# Designing a minibinder against a DUF1922 protein

Our target was a DUF1922 domain-containing protein from Thermoprotei.

Target sequence, possibly a single domain: MVSYKIVRCPFCRGILAVKVGQKTKTCTYCGKRIKVSSLKALALAKDSKEAGLMVRFLKAKEAGLAHELYRSEKLKDRAQRI

Starting minibinder: SGEDEVTAEEAYRVNSSFIDMMAEANPGITEEEVRWGKRVLREAAKSGEPEAVADAFFKVFKALS

Predicted complex (target, then binder):
């Protein structure tokens, strides 16, 4: 089984998915080489698709857009649920 | 030792914290739903398999999203 962990770049704060066991990764946002083993995991996912959804969630939360986007989307969902 | 390896305990701890972050971002997630999600992860962790925790977590993630 390939597992992923979600981490934050220590240089630019970008949210990345990396494979468990990967020692370094080049940040896709700032281009700096990250030593992955020293970073706190924000989430653990079993595959890249699940990791991608968690990355998208965290990016939206970080940018403040999650507050507004969640409110809009959840209002639609809640109207249907009630 | 296995720096490539994630334990079931670690998977539980990390993904429980992610549930907390989801609740912070979405006030519609209740305390009961958070407790439910963490119970699901704890049950999965009993297997000792980190992939079981990850599988359980994704179901919780989808339910709370």

Every structure here was predicted, and every change in binding was judged by a computational model, not measured.

## The first helix, its flanking loops and the third helix

We began with G28K, a substitution in the binder loop that followed the first helix. The glycine there had no lasting contact with the target. By the score, nothing much changed, and the starting design remained the incumbent, the best so far and the base for the next trial. The lysine found no regular partner either, so its added length and charge probably fell outside the interface.

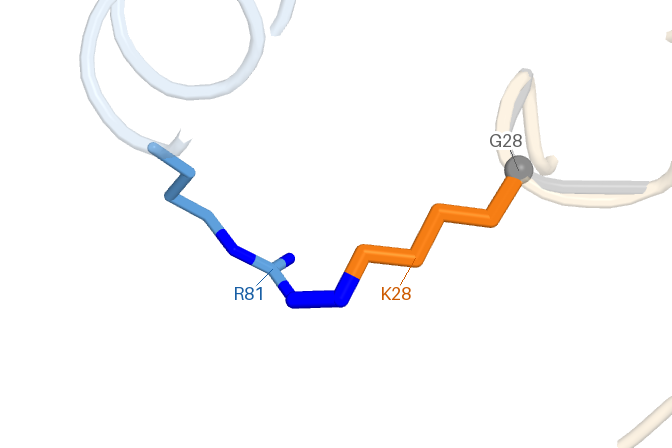
Binder G28K near target R81, with the old binder laid onto the new pose, the old side chain in gray, the new one in orange and the target in blue. Throughout, dashed lines are the polar contacts of just the one model drawn; a bond that most other predictions lack is treated as absent in the text.

The second trial, F18I, took us into the first helix, where binder F18 lay against target A43, M54, F57 and L58. This substitution was predicted to weaken binding greatly. The variant could not be placed on the target with confidence, so we can only infer the cause. Isoleucine is hydrophobic too, but it is smaller and branches near the backbone, and it probably could not span the patch that the ring had covered.

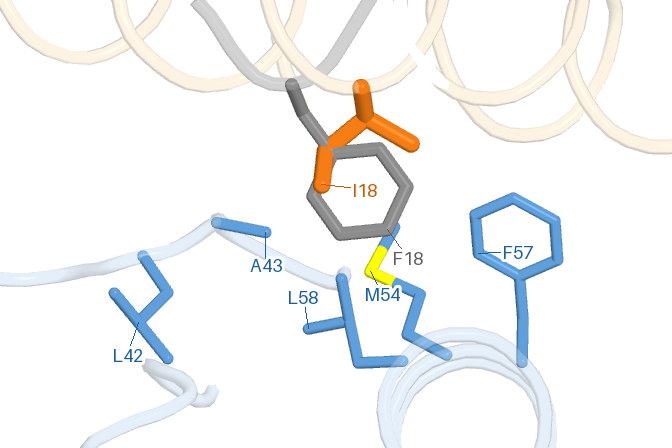
Binder F18I among target L42, A43, M54, F57 and L58.

One turn back along that helix came N15I. Binder N15 rested on target L44 and formed a hydrogen bond with its backbone. The modelled interface deteriorated sharply, and no dependable pose emerged. Consider what an amide offers here: a polar partner for the backbone of a target strand. Isoleucine cannot make that bond, which may have helped to position the helix.

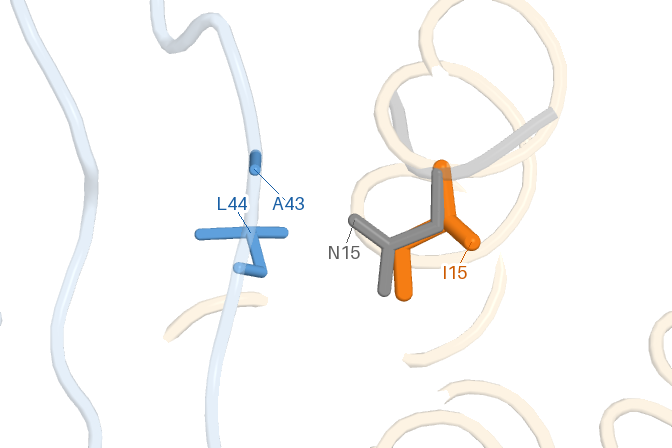
Binder N15I beside target A43 and L44, with the variant laid onto the earlier design's pose.

Trial four combined G28S/F57Y. Binder G28 had no regular partner, while binder F57, in the third helix, leaned on target M54. The pair was inferior by the score, and its placement was uncertain. Since position 28 had accepted lysine, suspicion fell on the tyrosine, whose hydroxyl might have been costly to bury beside a methionine. Neither substitution was tested alone, however.

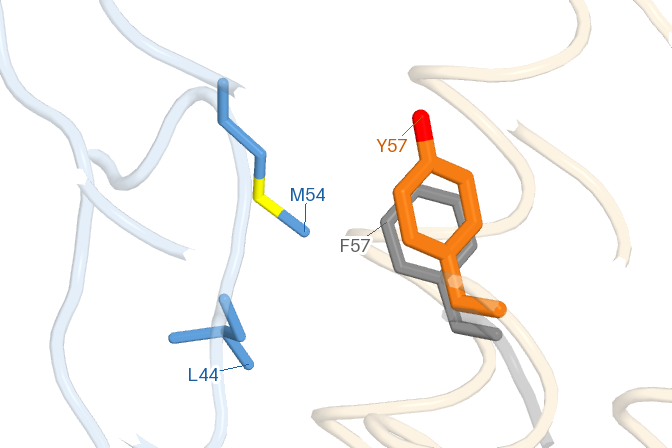
Binder F57Y with target L44 and M54.

Next was N15L/D55Q. Binder N15 supplied the hydrogen bond to the backbone of target L44, and binder D55, in the third helix, lay against target K46 in a salt bridge. Together the substitutions were predicted to destabilize the complex severely. There was no reliable structure to inspect, but leucine lacks the amide and glutamine lacks the charge. Judging from N15I, the change at position 15 could have been enough, which left the value of the salt bridge unknown.

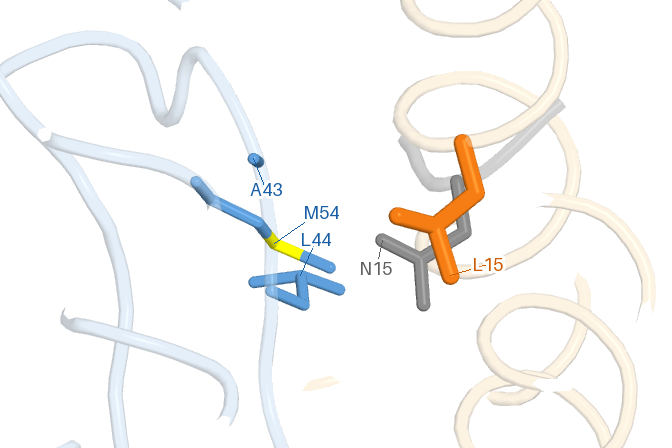
Binder N15L with target A43, L44 and M54.

With G28E we returned to the binder's unengaged loop glycine, this time with a negative charge. The variant came out level with the incumbent by the score and was not kept. Glutamate made no persistent contact, and elsewhere binder V6 slipped off target L44. Opposite charges had now given the same answer, suggesting that charge at this position mattered little.

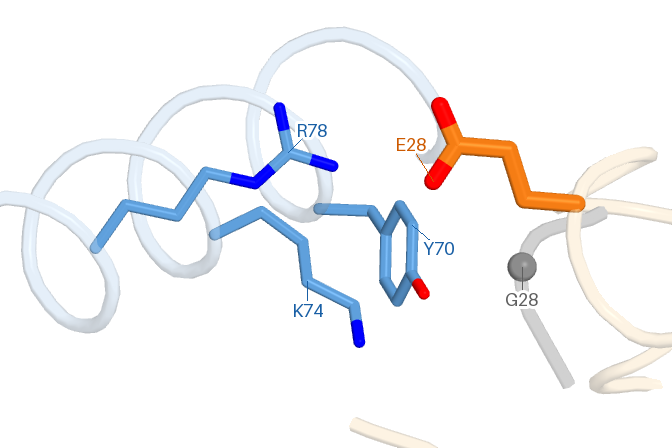
Binder G28E with target Y70, K74 and R78.

Trial seven, D4I, moved to the binder's N-terminal loop, where D4 touched target G21. Predicted binding was essentially unchanged, and the incumbent stayed. Isoleucine touched the same glycine, so that contact apparently did not depend on an acid. Elsewhere, binder V14 left target L42, binder M21 left target L58, and binder E24 lost its salt bridge to target K61. Notice that modelled contacts could disappear with little net cost.

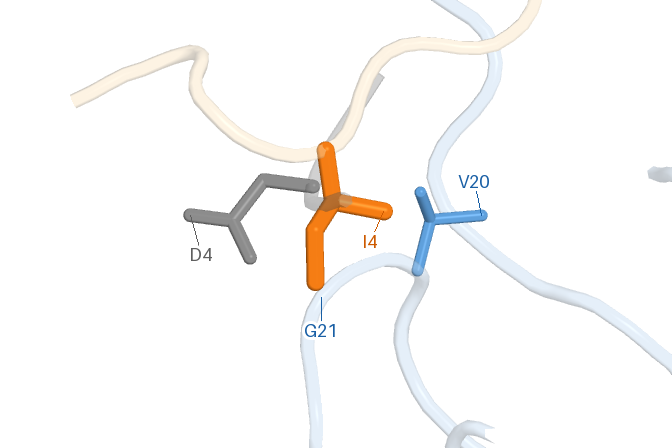
Binder D4I beside target V20 and G21.

Then came M22A/E24K, toward the end of the first helix. Binder M22 sat against target F57, and binder E24 paired with the positive charge of target K61. The modelled interface deteriorated. Alanine still reached target F57, but the new lysine had no steady partner. Binder V14, F18 and A25 also lost their respective contacts with target L42, M54 and F57. Reversing the charge, thinning the hydrophobic cover, or both may have loosened the helix.

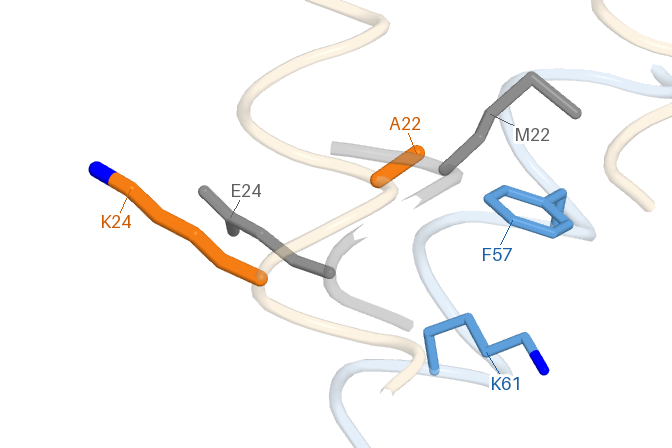
Binder M22A/E24K with target F57 and K61.

In trial nine, F18L/E24Q replaced the binder ring that covered target A43, M54, F57 and L58, along with the acid that paired with target K61. This variant was predicted to weaken binding, and it gave no trustworthy pose. The loss was smaller than with F18I, perhaps because leucine suits a helix better than isoleucine does. Still, we could not separate the cost of the missing ring from that of the missing charge.

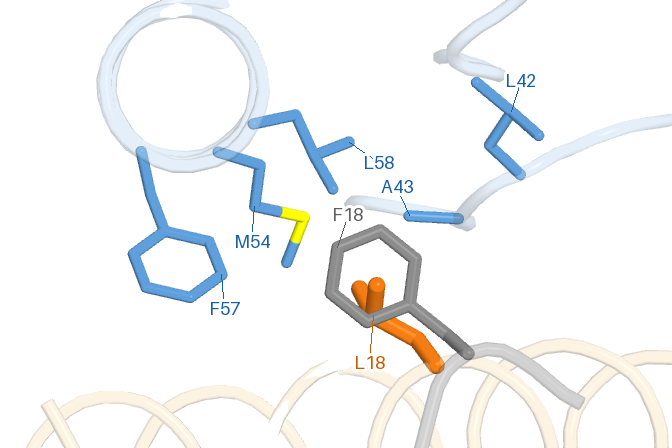
Binder F18L among target L42, A43, M54, F57 and L58.

## The target strand and the binder's loops

Trial ten was V14I/S65T. Binder V14, in the first helix, lay along target A41, L42, A43 and L44, a stretch that was mostly strand. Binder S65, at the C terminus, had no stable contact. The pair was superior by the score and became the incumbent.

I14 touched target A41, A43 and L44, while T65 only grazed target F57, L69 and Y70. Binder V6 lost target V20, and binder A25 lost target F57, so the contacts did not readily explain the gain. Isoleucine's extra carbon may have fitted the strand more snugly, but the credit belonged to the pair.

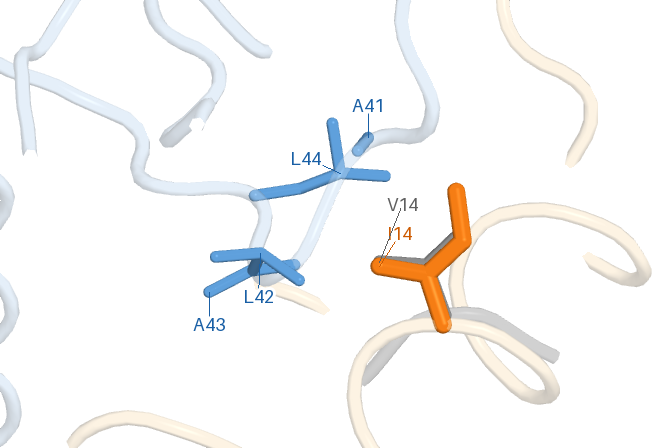
Binder V14I along target A41, L42, A43 and L44.

On that background came I29V, shortening a binder loop residue that had no consistent contact with the target. The modelled interface neither improved nor deteriorated appreciably, so I29 stayed. Valine brushed target R71, and binder T65 settled against target F57, adjustments that were apparently too small to matter.

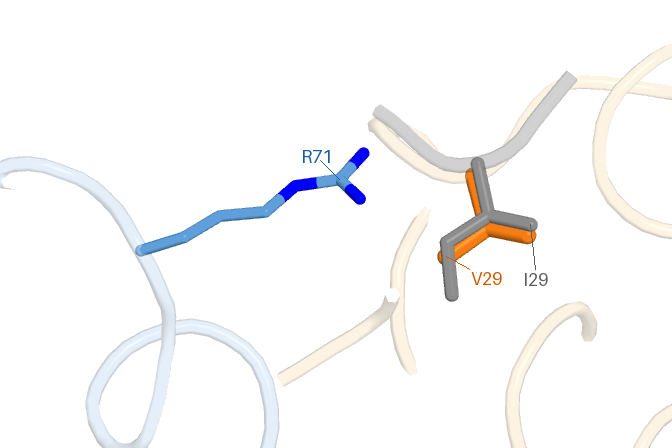
Binder I29V near target R71.

Trial twelve, N15Y/T65S, changed the binder asparagine bonded to the backbone of target L44 and the terminal threonine that skimmed target F57, L69 and Y70. The result was far inferior by the score, with no convincing pose. Serine had been compatible with binding in the starting model, which made tyrosine the likelier cause. Its hydroxyl can form hydrogen bonds, but at the end of a bulky ring it probably could not stand in for a short amide.

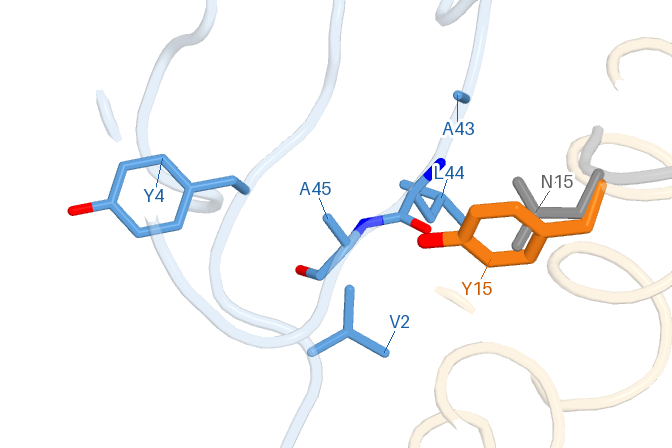
Binder N15Y with target V2, Y4, A43, L44 and A45, the variant laid onto the earlier design's pose.

Next, I14F/A63D put a ring where binder I14 met target A41, A43 and L44, and an acid at a third-helix position with no regular target contact. The substitutions were predicted to destabilize the complex greatly. Without a credible pose, two explanations remained open. Phenylalanine may have been too large to lie against the strand, or aspartate, a poor helix former, may have unsettled the binder itself.

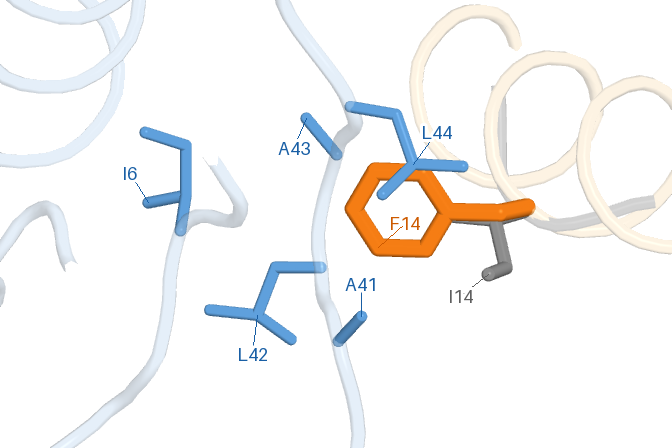
Binder I14F with target I6, A41, L42, A43 and L44, the variant laid onto the earlier design's pose.

## The target's helical face

Trial fourteen brought M22V/F58H. Binder M22 touched target F57, and binder F58, from the third helix, lay across target E50 and L53. By the score, the variant was inferior to the incumbent.

Valine kept the contact with target F57. Histidine touched target K46 and E50 and hydrogen-bonded to E50, but gave up L53. Binder A25, A54 and T65 even gained contacts, with target F57, K46 and Y70 respectively. So a new hydrogen bond guaranteed nothing. It may not have repaid the lost hydrophobic packing, or the branched valine may have suited the first helix poorly.

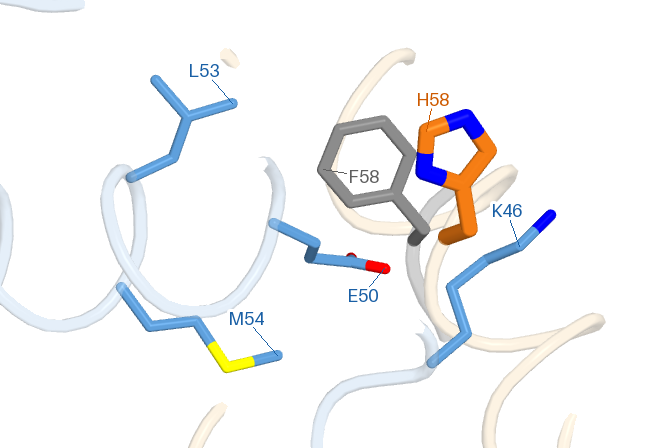
Binder F58H with target K46, E50, L53 and M54.

With M22G/P27L, the binder exchanged that same methionine, resting on target F57, and a loop proline with no steady partner. The modelled interface deteriorated markedly, and the pose shifted. Glycine made no lasting contact, while the leucine reached target K61. Binder V6 and T65 picked up target V20 and F57, but binder F18 and M21 came off target M54 and L58, and binder D55 approached the like charge of target E50. A flexible glycine in the helix and the loss of a rigid proline could each have disturbed the binder's shape.

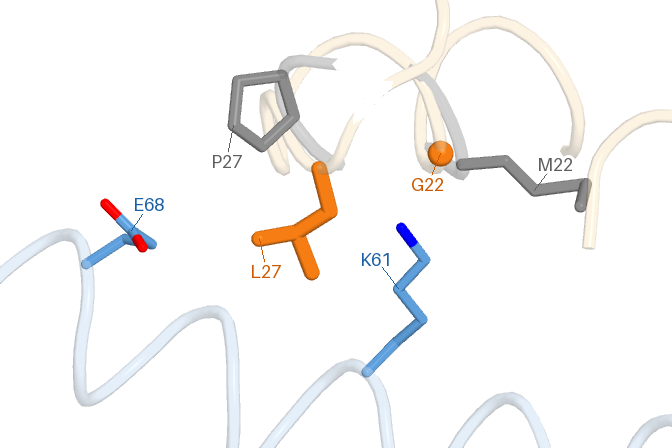
Binder M22G/P27L with target K61 and E68, the old binder laid onto the new pose.

Trial sixteen was a single substitution, F61G, in the third helix, where the binder's ring nestled against target L53, M54 and F57. It was predicted to weaken binding greatly. Glycine retained none of those contacts, and the binder moved. Its A25 traded target K61 for F57, and its F58 traded target L53 for K46. Removing the ring probably left a hydrophobic gap, and glycine may also have made the helix less stable.

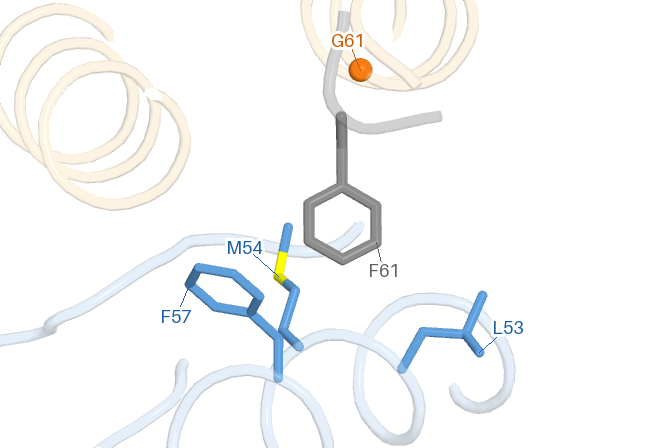
Binder F61G opposite target L53, M54 and F57.

## The edges of the interface

We then came to G28S/A54V. In the incumbent, binder G28 lightly brushed target Y70, and binder A54, in the third helix, only just reached target V2, L44 and K46. The modelled interface improved, and both substitutions were carried forward.

V54 now sat firmly against target V2, L44, A45 and K46, and binder A25 regained target F57. The serine had no steady contact. The likeliest reading was that valine's added methyl groups filled space that alanine had left open, although no trial isolated that effect.

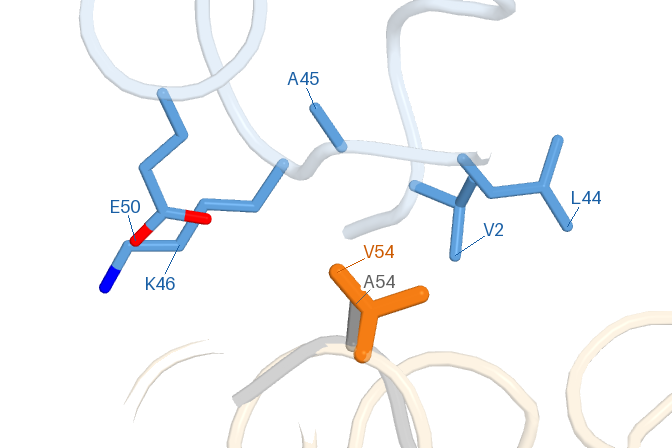
Binder A54V with target V2, L44, A45, K46 and E50.

Trial eighteen, E33D, shortened an acid in the binder's second helix that had no regular partner on the target. The score hardly distinguished the variant from the incumbent, and E33 was retained. Aspartate made no lasting contact either. With the charge preserved and neither side chain engaged, there was presumably little to gain or lose.

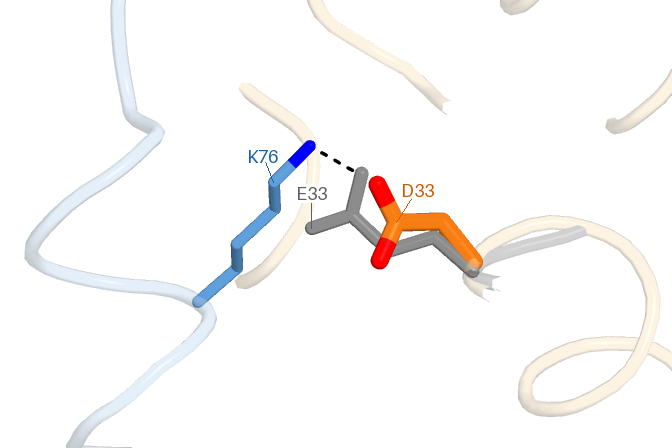
Binder E33D with target K76, the old binder laid onto the new pose.

Trial nineteen was N26L, just beyond the first helix. Binder N26 had touched target Y70 in the starting design but had no stable contact in the incumbent. The substitution was predicted to strengthen binding, and the variant became the new incumbent.

Leucine tucked against target F57, A66 and Y70, a largely nonpolar group that probably suited it better than an amide. Target R71 also became engaged, touching binder I29, forming a salt bridge with binder E33 and sharing a backbone-to-backbone hydrogen bond with binder T65. One side chain may thus have steadied a target loop where other binder residues could reach it.

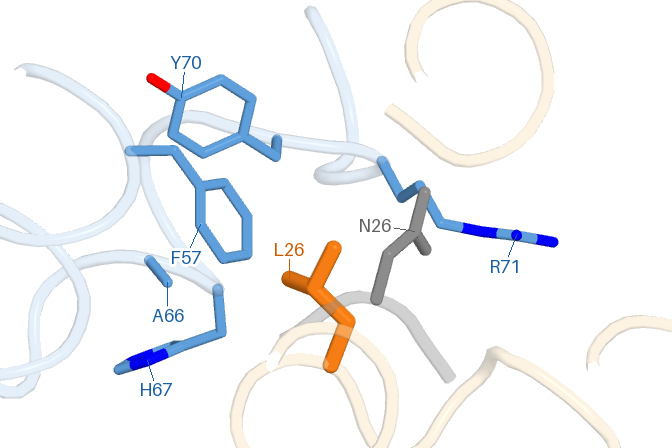
Binder N26L with target F57, A66, H67, Y70 and R71.

## The whole interface

That incumbent was the best design overall. It carried V14I/N26L/G28S/A54V/S65T, was far superior to the start by the score, and had a confidently predicted interface.

Final sequence: SGEDEVTAEEAYRINSSFIDMMAEALPSITEEEVRWGKRVLREAAKSGEPEAVVDAFFKVFKALT

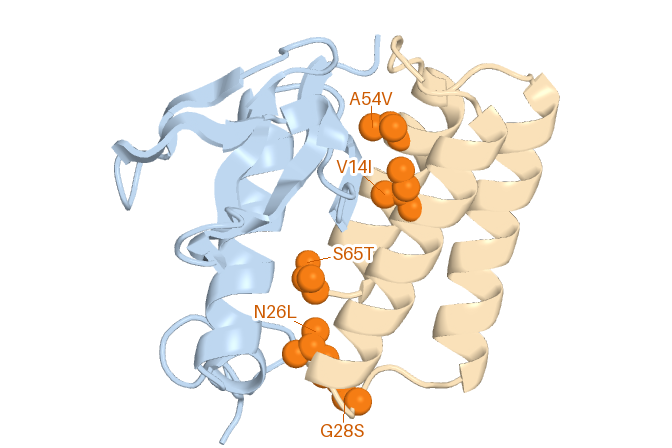
The whole final complex, with the target in pale blue, the binder in pale orange and the side chains that differ from the start as orange spheres.

So what did this target want? At the centre, the predictions favored large hydrophobic side chains, with binder F18, F58 and F61 together covering the target helix at L53, M54, F57 and L58. The evidence was clearest for F18 and F61, each changed alone. Binder M21, M22 and F57 added packing around them. At the target strand, the predictions favored asparagine at binder position 15, bonded to the backbone of target L44, beside a medium-sized aliphatic residue at binder position 14.

At the edges, they favored leucine at binder position 26 and, with less certainty, valine at 54. Binder E24, E33 and D55 met target K61, R71 and K46 with complementary charges, though no trial established what any one salt bridge was worth. Binder positions 4 and 28 appeared tolerant, even though S28 hydrogen-bonded to target R71 in the final model.

The predictions argued against shrinking the binder's central rings, replacing its N15 with a hydrophobic or aromatic residue, and putting glycine at helical contact positions. Paired substitutions also cautioned against a ring at binder position 14, a positive charge at 24 and more polar rings at 57 or 58. What they favored was keeping the aromatic centre and the hydrogen bond to the strand, then adding modest hydrophobic bulk where the binder did not quite reach the target.